Side-chain replacements in a minibinder against a Kiloniella PAS domain-containing protein

The starting design was a helical minibinder of 79 residues, set against a PAS domain-containing protein from Kiloniella through its first helix, the following loop and its third helix. All structures and binding outcomes described here came from computational prediction, not measurement.

Target sequence: MFDHWLSLPREGVLPLRSAFFPEKVPQILPSLIIYEMVAKDFIRFRLAGTAVRERMGFDPTGENYLNYVADERKEKASQSFFSVVQQPCGMRVVSNHGMSTGRKMFLEVFMLPLENDMSPNPIVLCQSNEIKPLGEEHFPDNARLENITIVRRDFIDIGAGVSDFKD

Starting binder sequence: MSEKQKRYQRKAKRLFELLEEMPEKGSISEEDLDEMEELLEEMEEEGDMDELEREFFRLFGRFVQMVKRFYEEKRKRNQ

Predicted structure:
């Protein structure tokens, strides 16, 4: 039951997203996140879809993504986001969300860079989906997101090559 | 659901399928970009989007155009 799930952290090639979702009709907008790259120490949630907000336990709009990253990892996390907008390139991230109840969730996040026509701050367009074991559903537990840990990053060539960013 | 809404939903589904292929391939092909562009134009004309959908697809359309410029520049350099 959890073999597929347990093989994700740290050791292997991430399961292809299609392996978890081939039978589901995708809902892009509920899983959407838009980040604004305000500064190296401020990556603002500009918008979060309804599934993202429900999963996090609050509406993160206006919050700094880096607030949920351990202090010693904030610089690397910021560098990875800036690699997306500066190369530019896409990025696929698998992350672990630690919740206030002790529950952990694995997320697959797909990130694409965009120019911002309303300000000089670039934006990152993301689709964020939970990786769940087959047949498992989360029970509502009023948990709130407390921390984000990166499991792996993979860059995607969108015509300008990929970043040589090293974690 | 109207026929217009059904066409919109089929196009949105196809766009998502193309989006899902990008991380698996590690890149995006020009053929997929052309299809994404056509889908986005047709979906915009359907006119049955809420505000969040419209903003997302407007931003995604700008992404597609940016990537097409990179491939066009690559093609010119390789000629």
């Amino acid at each position: 039951m959890f073999d597929h799930w347990l093989s994700l952290p740290r050791e292997g090639v991430l399961p292809l997203r299609s392996a978890f979702f081939p039978e589901k009709v995708p809902q892009i907008l509920p899983s959407l996140i838009i980040y604004e790259m305000v500064a190296k120490d401020f990556i603002r949630f500009r918008l979060a879809g309804t599934a993202v907000r429900e999963r996090m336990g609050f509406d993160p709009t206006g919050e700094n993504y880096l607030n949920y990253v351990a202090d010693e990892r904030k610089e690397k996390a910021s560098q990875s986001f800036f690699s997306v907008v500066q190369q530019p390139c896409g990025m696929r991230v698998v992350s672990n969300h630690g919740m206030s109840t002790g529950r952990k969730m694995f997320l697959e996040v797909f990130m694409l860079p965009l120019e911002n026509d309303m300000s000089p701050n670039p934006i990152v367009l993301c689709q964020s989906n939970e990786i769940k074991p087959l047949g498992e559903e989360h029970f509502p537990d009023n948990a709130r997101l407390e921390n984000i840990t990166i499991v792996r990053r993979d860059f995607i060539d969108i015509g300008a090559g990929v970043s040589d960013f090293k974690d | 659901m109207s026929e217009k809404q059904k066409r919109y939903q089929r196009k949105a589904k196809r766009l998502f399928e193309l989006l899902e292929e990008m991380p698996e391939k590690g890149s995006i092909s020009e053929e997929d970009l052309d299809e994404m562009e056509e889908l986005l134009e047709e979906m915009e004309e359907e006119g049955d989007m809420d505000e969040l959908e419209r903003e997302f697809f407007r931003l995604f359309g700008r992404f597609v155009q940016m990537v097409k410029r990179f491939y066009e520049e690559k093609r010119k350099r390789n000629q």

In the binder's first helix, Leu19, Met22 and Pro23 rested on target Phe110, while the loop residue Gly26 made a backbone hydrogen bond with target Asp157. The third helix laid Phe56, Leu59, Phe60 and Phe63 across a hydrophobic surface that included target Leu32, Leu112, Leu114 and Leu125. Each variant was compared with the template, meaning the best design at that point, and all replacements were in the binder.

E53D+L59F lowered predicted affinity and was not kept. In the template, binder Glu53 lay against target Leu29 and binder Leu59 against target Leu114, but the variant could not be placed with confidence. The shorter aspartate may have lost reach, or the phenyl ring may have crowded the hydrophobic surface; the two effects were not separated.

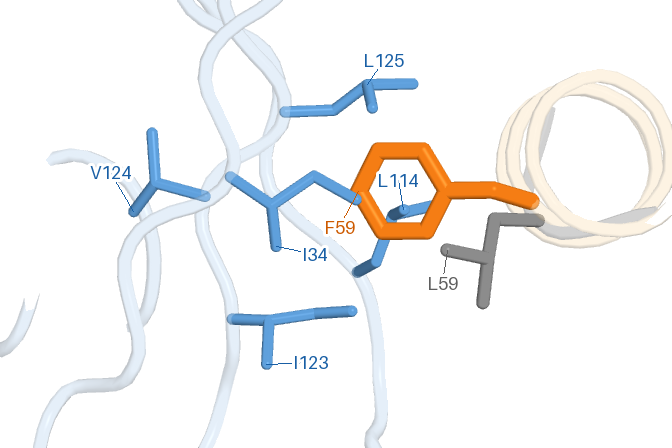
L59F overlaid on the template's pose near target Ile34, Leu114 and Leu125, with the old side chain gray, the new one orange and target residues blue. These views use one predicted model apiece and draw its polar contacts as dashes; some don't hold up in repeat predictions, and the text doesn't count them.

E20V+L59N was computed to be unfavorable, leaving the template unchanged. No reliable binding arrangement emerged. Valine could not preserve the salt bridge from binder Glu20 to target Arg17, and asparagine would bring a polar amide to target Leu114. Either could have been responsible.

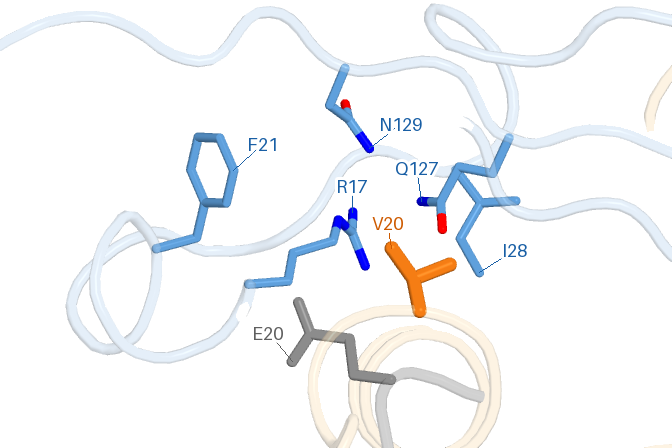
E20V overlaid on the template's pose near target Arg17, Phe21 and Ile28.

Y71F left predicted affinity essentially unchanged and was not adopted. Phenylalanine lay on target Gly159 as tyrosine had, suggesting that the hydroxyl contributed little. The binder shifted and its loop residue Ile28 reached target Ile158, without a net benefit.

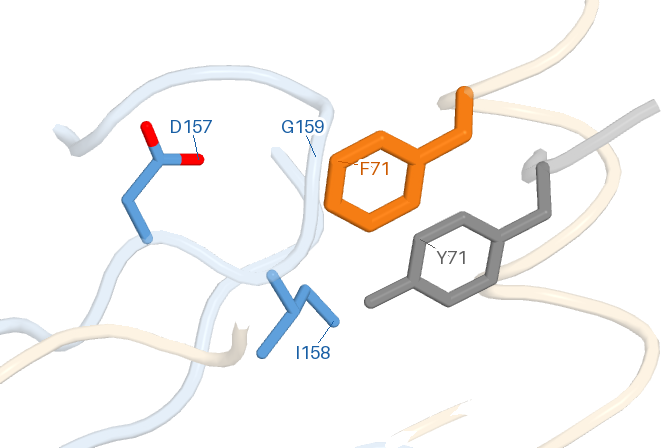
Y71F beside target Asp157, Ile158 and Gly159.

With R62E+M66I, predicted affinity fell, and the pair was discarded. Binder Arg62 had formed a salt bridge with target Asp117 and a hydrogen bond to the backbone of target Glu115, whereas Met66 only grazed target Pro113 and Ile158. The variant's position was uncertain. Placing a negative charge against this acidic loop was a plausible cause, although a cost from the branched isoleucine could not be excluded.

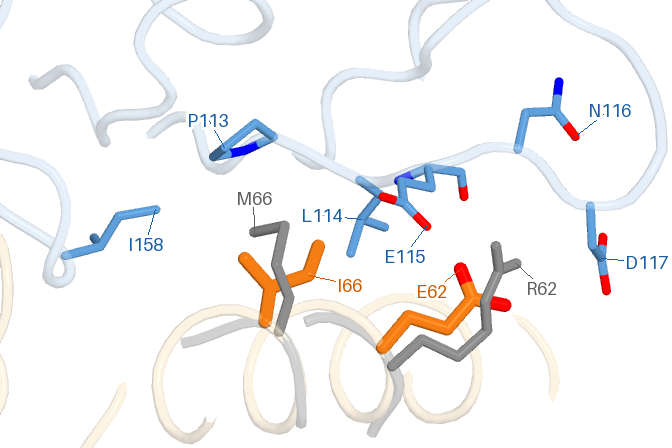
R62E+M66I overlaid on the template's pose near target Pro113, Glu115, Asp117 and Ile158.

L52M+F60L+K74R raised predicted affinity and became the template. Binder Leu52 had contacted target Leu29 and Leu47; Met52 instead lay against target Trp5 and Leu8, with a backbone hydrogen bond to Trp5. Leu60 gave up the contact that Phe60 had made with target Leu112, and Arg74, like the lysine, only brushed target Asp157 and Gly159. Engagement of the target's N-terminal region may have helped, but the gain belonged to the three replacements together.

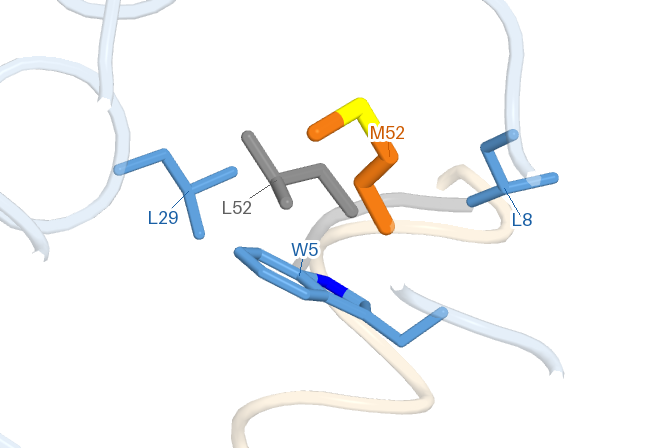
L52M near target Trp5, Leu8 and Leu29, with the earlier binder overlaid on the new pose.

Predicted affinity fell with P23Q, so the template was retained. At the end of the binder's first helix, Pro23 had touched target Arg92, Phe110 and Ile156, while glutamine kept only Phe110. The compact proline ring probably fitted this patch of strands more closely than a flexible polar chain.

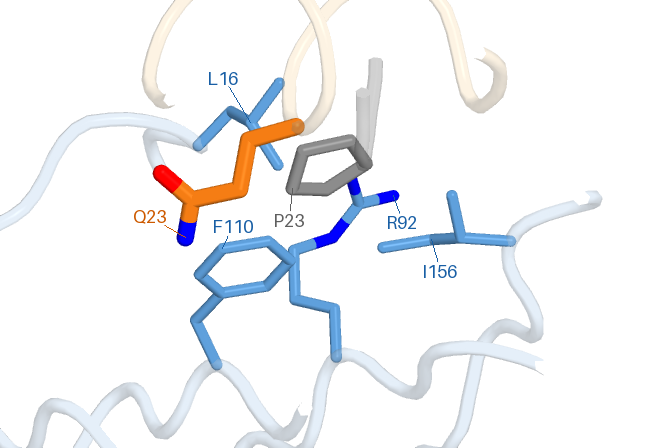
P23Q among target Arg92, Phe110 and Ile156.

P23Q+V67A was computed to be favorable, and both replacements entered the template. Gln23 again touched only target Phe110. In the third helix, Ala67 made lighter contact with target Ile158 than valine had, and binder Leu59 gained target Leu125. Since P23Q alone had been unfavorable, the comparison pointed to V67A, at least alongside Gln23. Alanine suits helices better than valine, and its smaller size may have let this helix settle against the target.

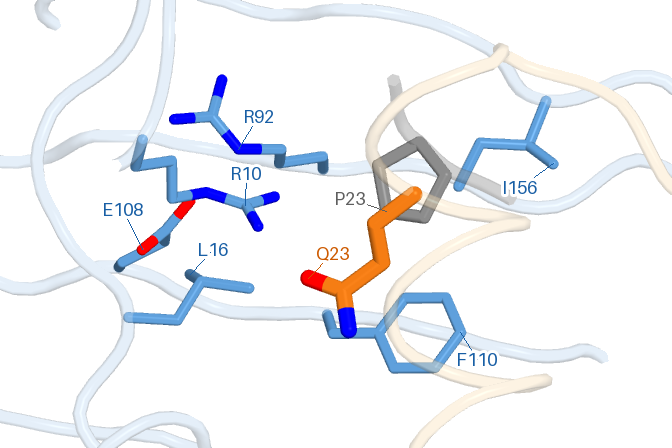
P23Q, from the double variant, near target Arg92, Glu108, Phe110 and Ile156.

E20Q+G26L+L59M caused a large fall in predicted affinity and was dropped. The model found no dependable placement. In the template, binder Glu20 merely skimmed target Ser18, Gly26 bonded to the backbone of target Asp157, and Leu59 sat on target Leu114 and Leu125. Leucine may have denied the loop a conformation open to glycine, or methionine may have fitted the leucine pair poorly, but no single cause was established.

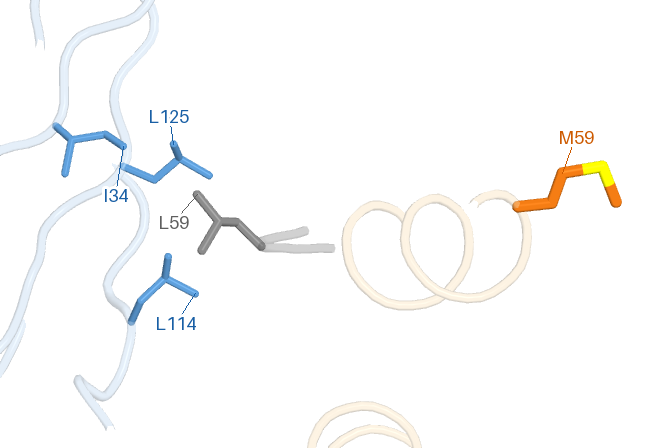
L59M overlaid on the template's pose near target Ile34, Leu114 and Leu125.

R69K was computed to be neutral and was not carried forward. The salt bridge from binder Arg69 to target Glu115 disappeared, and lysine found no lasting partner, while binder Phe56 gained contact with target Leu125. Either the bridge was worth little or the added packing offset its loss.

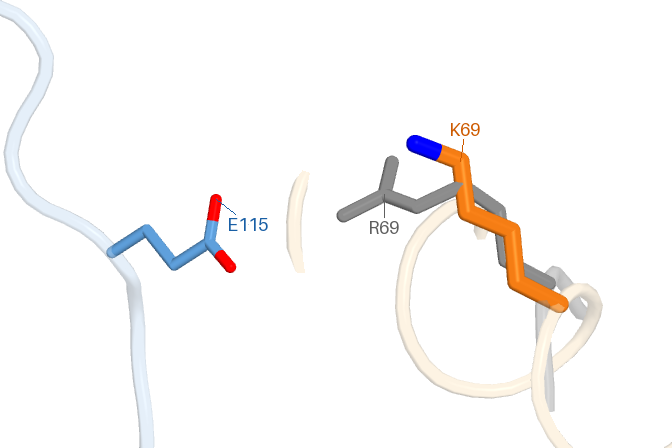
R69K beside target Glu115.

Predicted affinity also held steady with A12I, and the template stayed. In the binder's first helix, Ala12 had grazed target Pro22 and Val25, and isoleucine only grazed target Ile28. The larger side chain apparently found no pocket to fill. New contacts from binder Phe56 to target Leu125 and from binder Tyr71 to target Ile158 brought no overall gain.

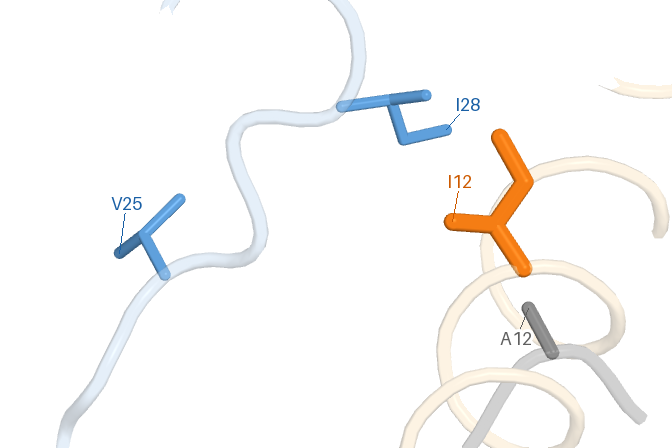
A12I near target Val25 and Ile28.

Y71D lowered predicted affinity and was set aside. Aspartate scarcely reached target Gly159, on which the tyrosine had rested. Binder Leu59 also lost target Leu125, although binder Met52 and Glu55 picked up contacts with target Trp5. Together with the neutral phenylalanine result, this suggested that position 71 benefited from a ring; a negative charge near target Asp157 may have added to the cost.

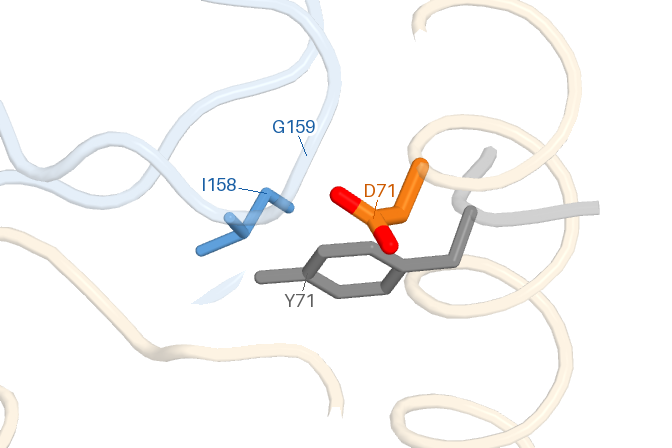
Y71D beside target Ile158 and Gly159.

Predicted affinity rose with F70H, which joined the template. Histidine kept the phenylalanine's contacts with target Pro88 and Ala160 but not with Gly159, and neighboring binder Tyr71 gained target Ile158. A smaller, more polar ring may have suited these loops, though the contacts alone did not clearly explain the gain.

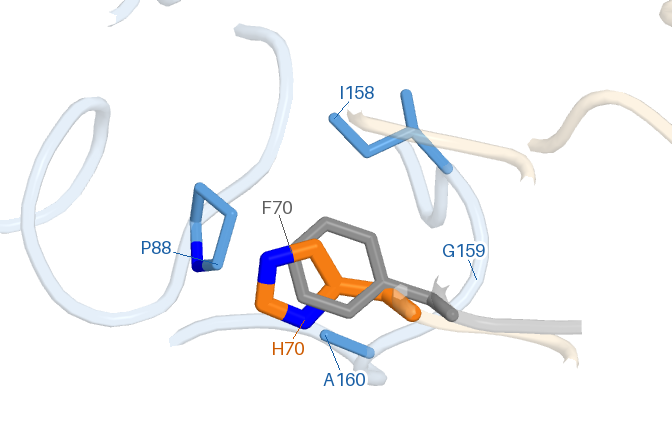
F70H among target Pro88, Ile158, Gly159 and Ala160.

E20D+A67F was computed to be strongly unfavorable and was not retained. The variant had no well-defined position on the target. In the template, binder Glu20 had no persistent partner, whereas Ala67 now sat against target Ile158. Crowding by phenylalanine was therefore the likelier explanation, consistent with the earlier gain from shrinking this residue, although E20D was not tested alone.

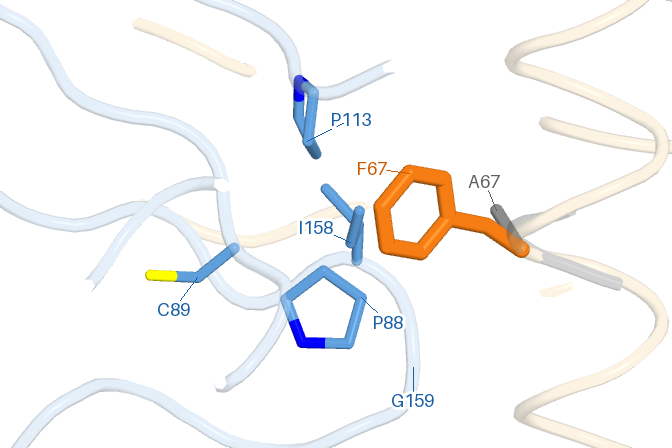
A67F overlaid on the template's pose near target Pro88, Pro113 and Ile158.

Y71H increased predicted affinity and was added to the template. Binder Tyr71 had lain against target Ile158 and Gly159; histidine stayed on Gly159 and hydrogen-bonded to the backbone of Ile158. It thus appeared to combine the ring that aspartate lacked with a well-placed polar group, which neither phenylalanine nor tyrosine had supplied.

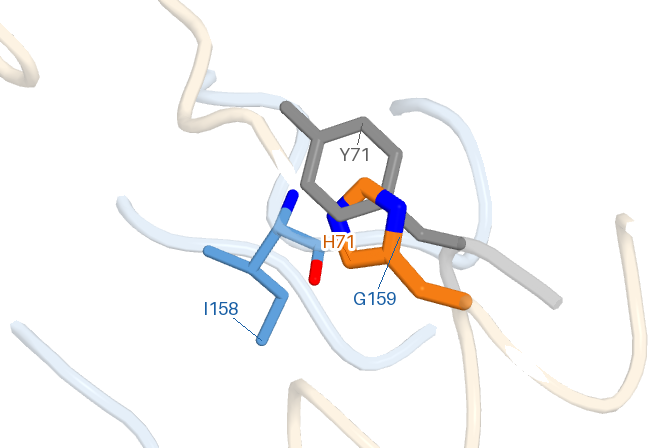
Y71H beside target Ile158 and Gly159.

L19V made no appreciable difference to predicted affinity and was not taken up. Valine packed against target Phe110, which binder Leu19 had only brushed. Its lower helix propensity may have canceled the closer contact, or that contact may simply have mattered little.

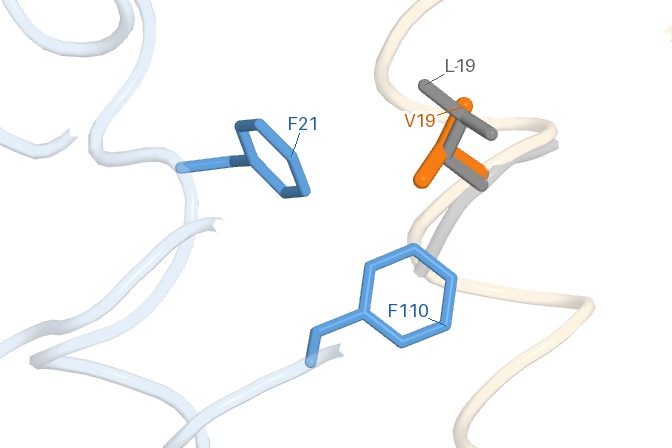
L19V near target Phe21 and Phe110.

The best design overall carried P23Q+L52M+F60L+V67A+F70H+Y71H+K74R. Its predicted affinity was far above that of the starting design, and its interface was modelled with confidence.

Final binder sequence: MSEKQKRYQRKAKRLFELLEEMQEKGSISEEDLDEMEELLEEMEEEGDMDEMEREFFRLLGRFVQMAKRHHEERRKRNQ

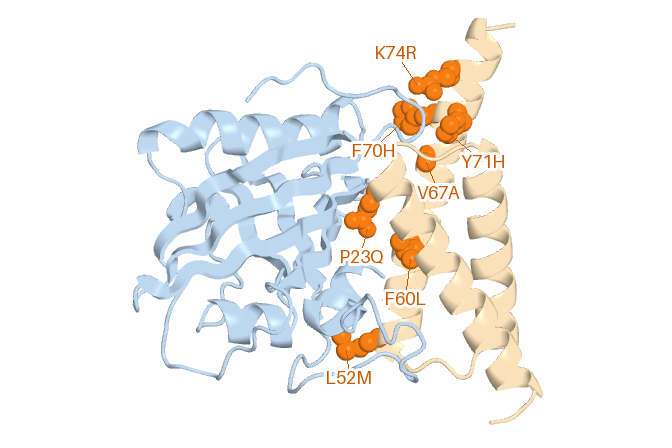
The final complex, with the target pale blue, the binder pale orange and side chains that differ from the start as orange spheres.

The predictions favored a hydrophobic binder face centered on the third helix. Binder Phe56 covered target Ile28, Leu29 and Leu32; Leu59 covered Phe2, Trp5, Leu114 and Leu125; and Phe63 covered Leu112, Pro113 and Ile158. Binder Met52 extended this face to target Leu8, while Phe16 and Met22 in the first helix reached target Phe21 and Phe110, respectively. Polar contacts bordered it: binder Gly26 and Ile28 paired with the backbone of target Asp157, binder Arg62 and Arg74 formed salt bridges with target Asp117 and Asp157, and binder Glu53 formed one with target Arg17.

Around target Ile158 to Ala160, the predictions favored a small residue at binder position 67 and histidines at 70 and 71. The replacements tried at 12, 19 and 69 were tolerated without benefit. Aspartate at 71 was unfavorable, as was glutamine at 23 without Ala67. Bulk at 67, a negative charge at 62 and the loss of Gly26 or Leu59 also appeared best avoided, although each was tested only alongside other replacements.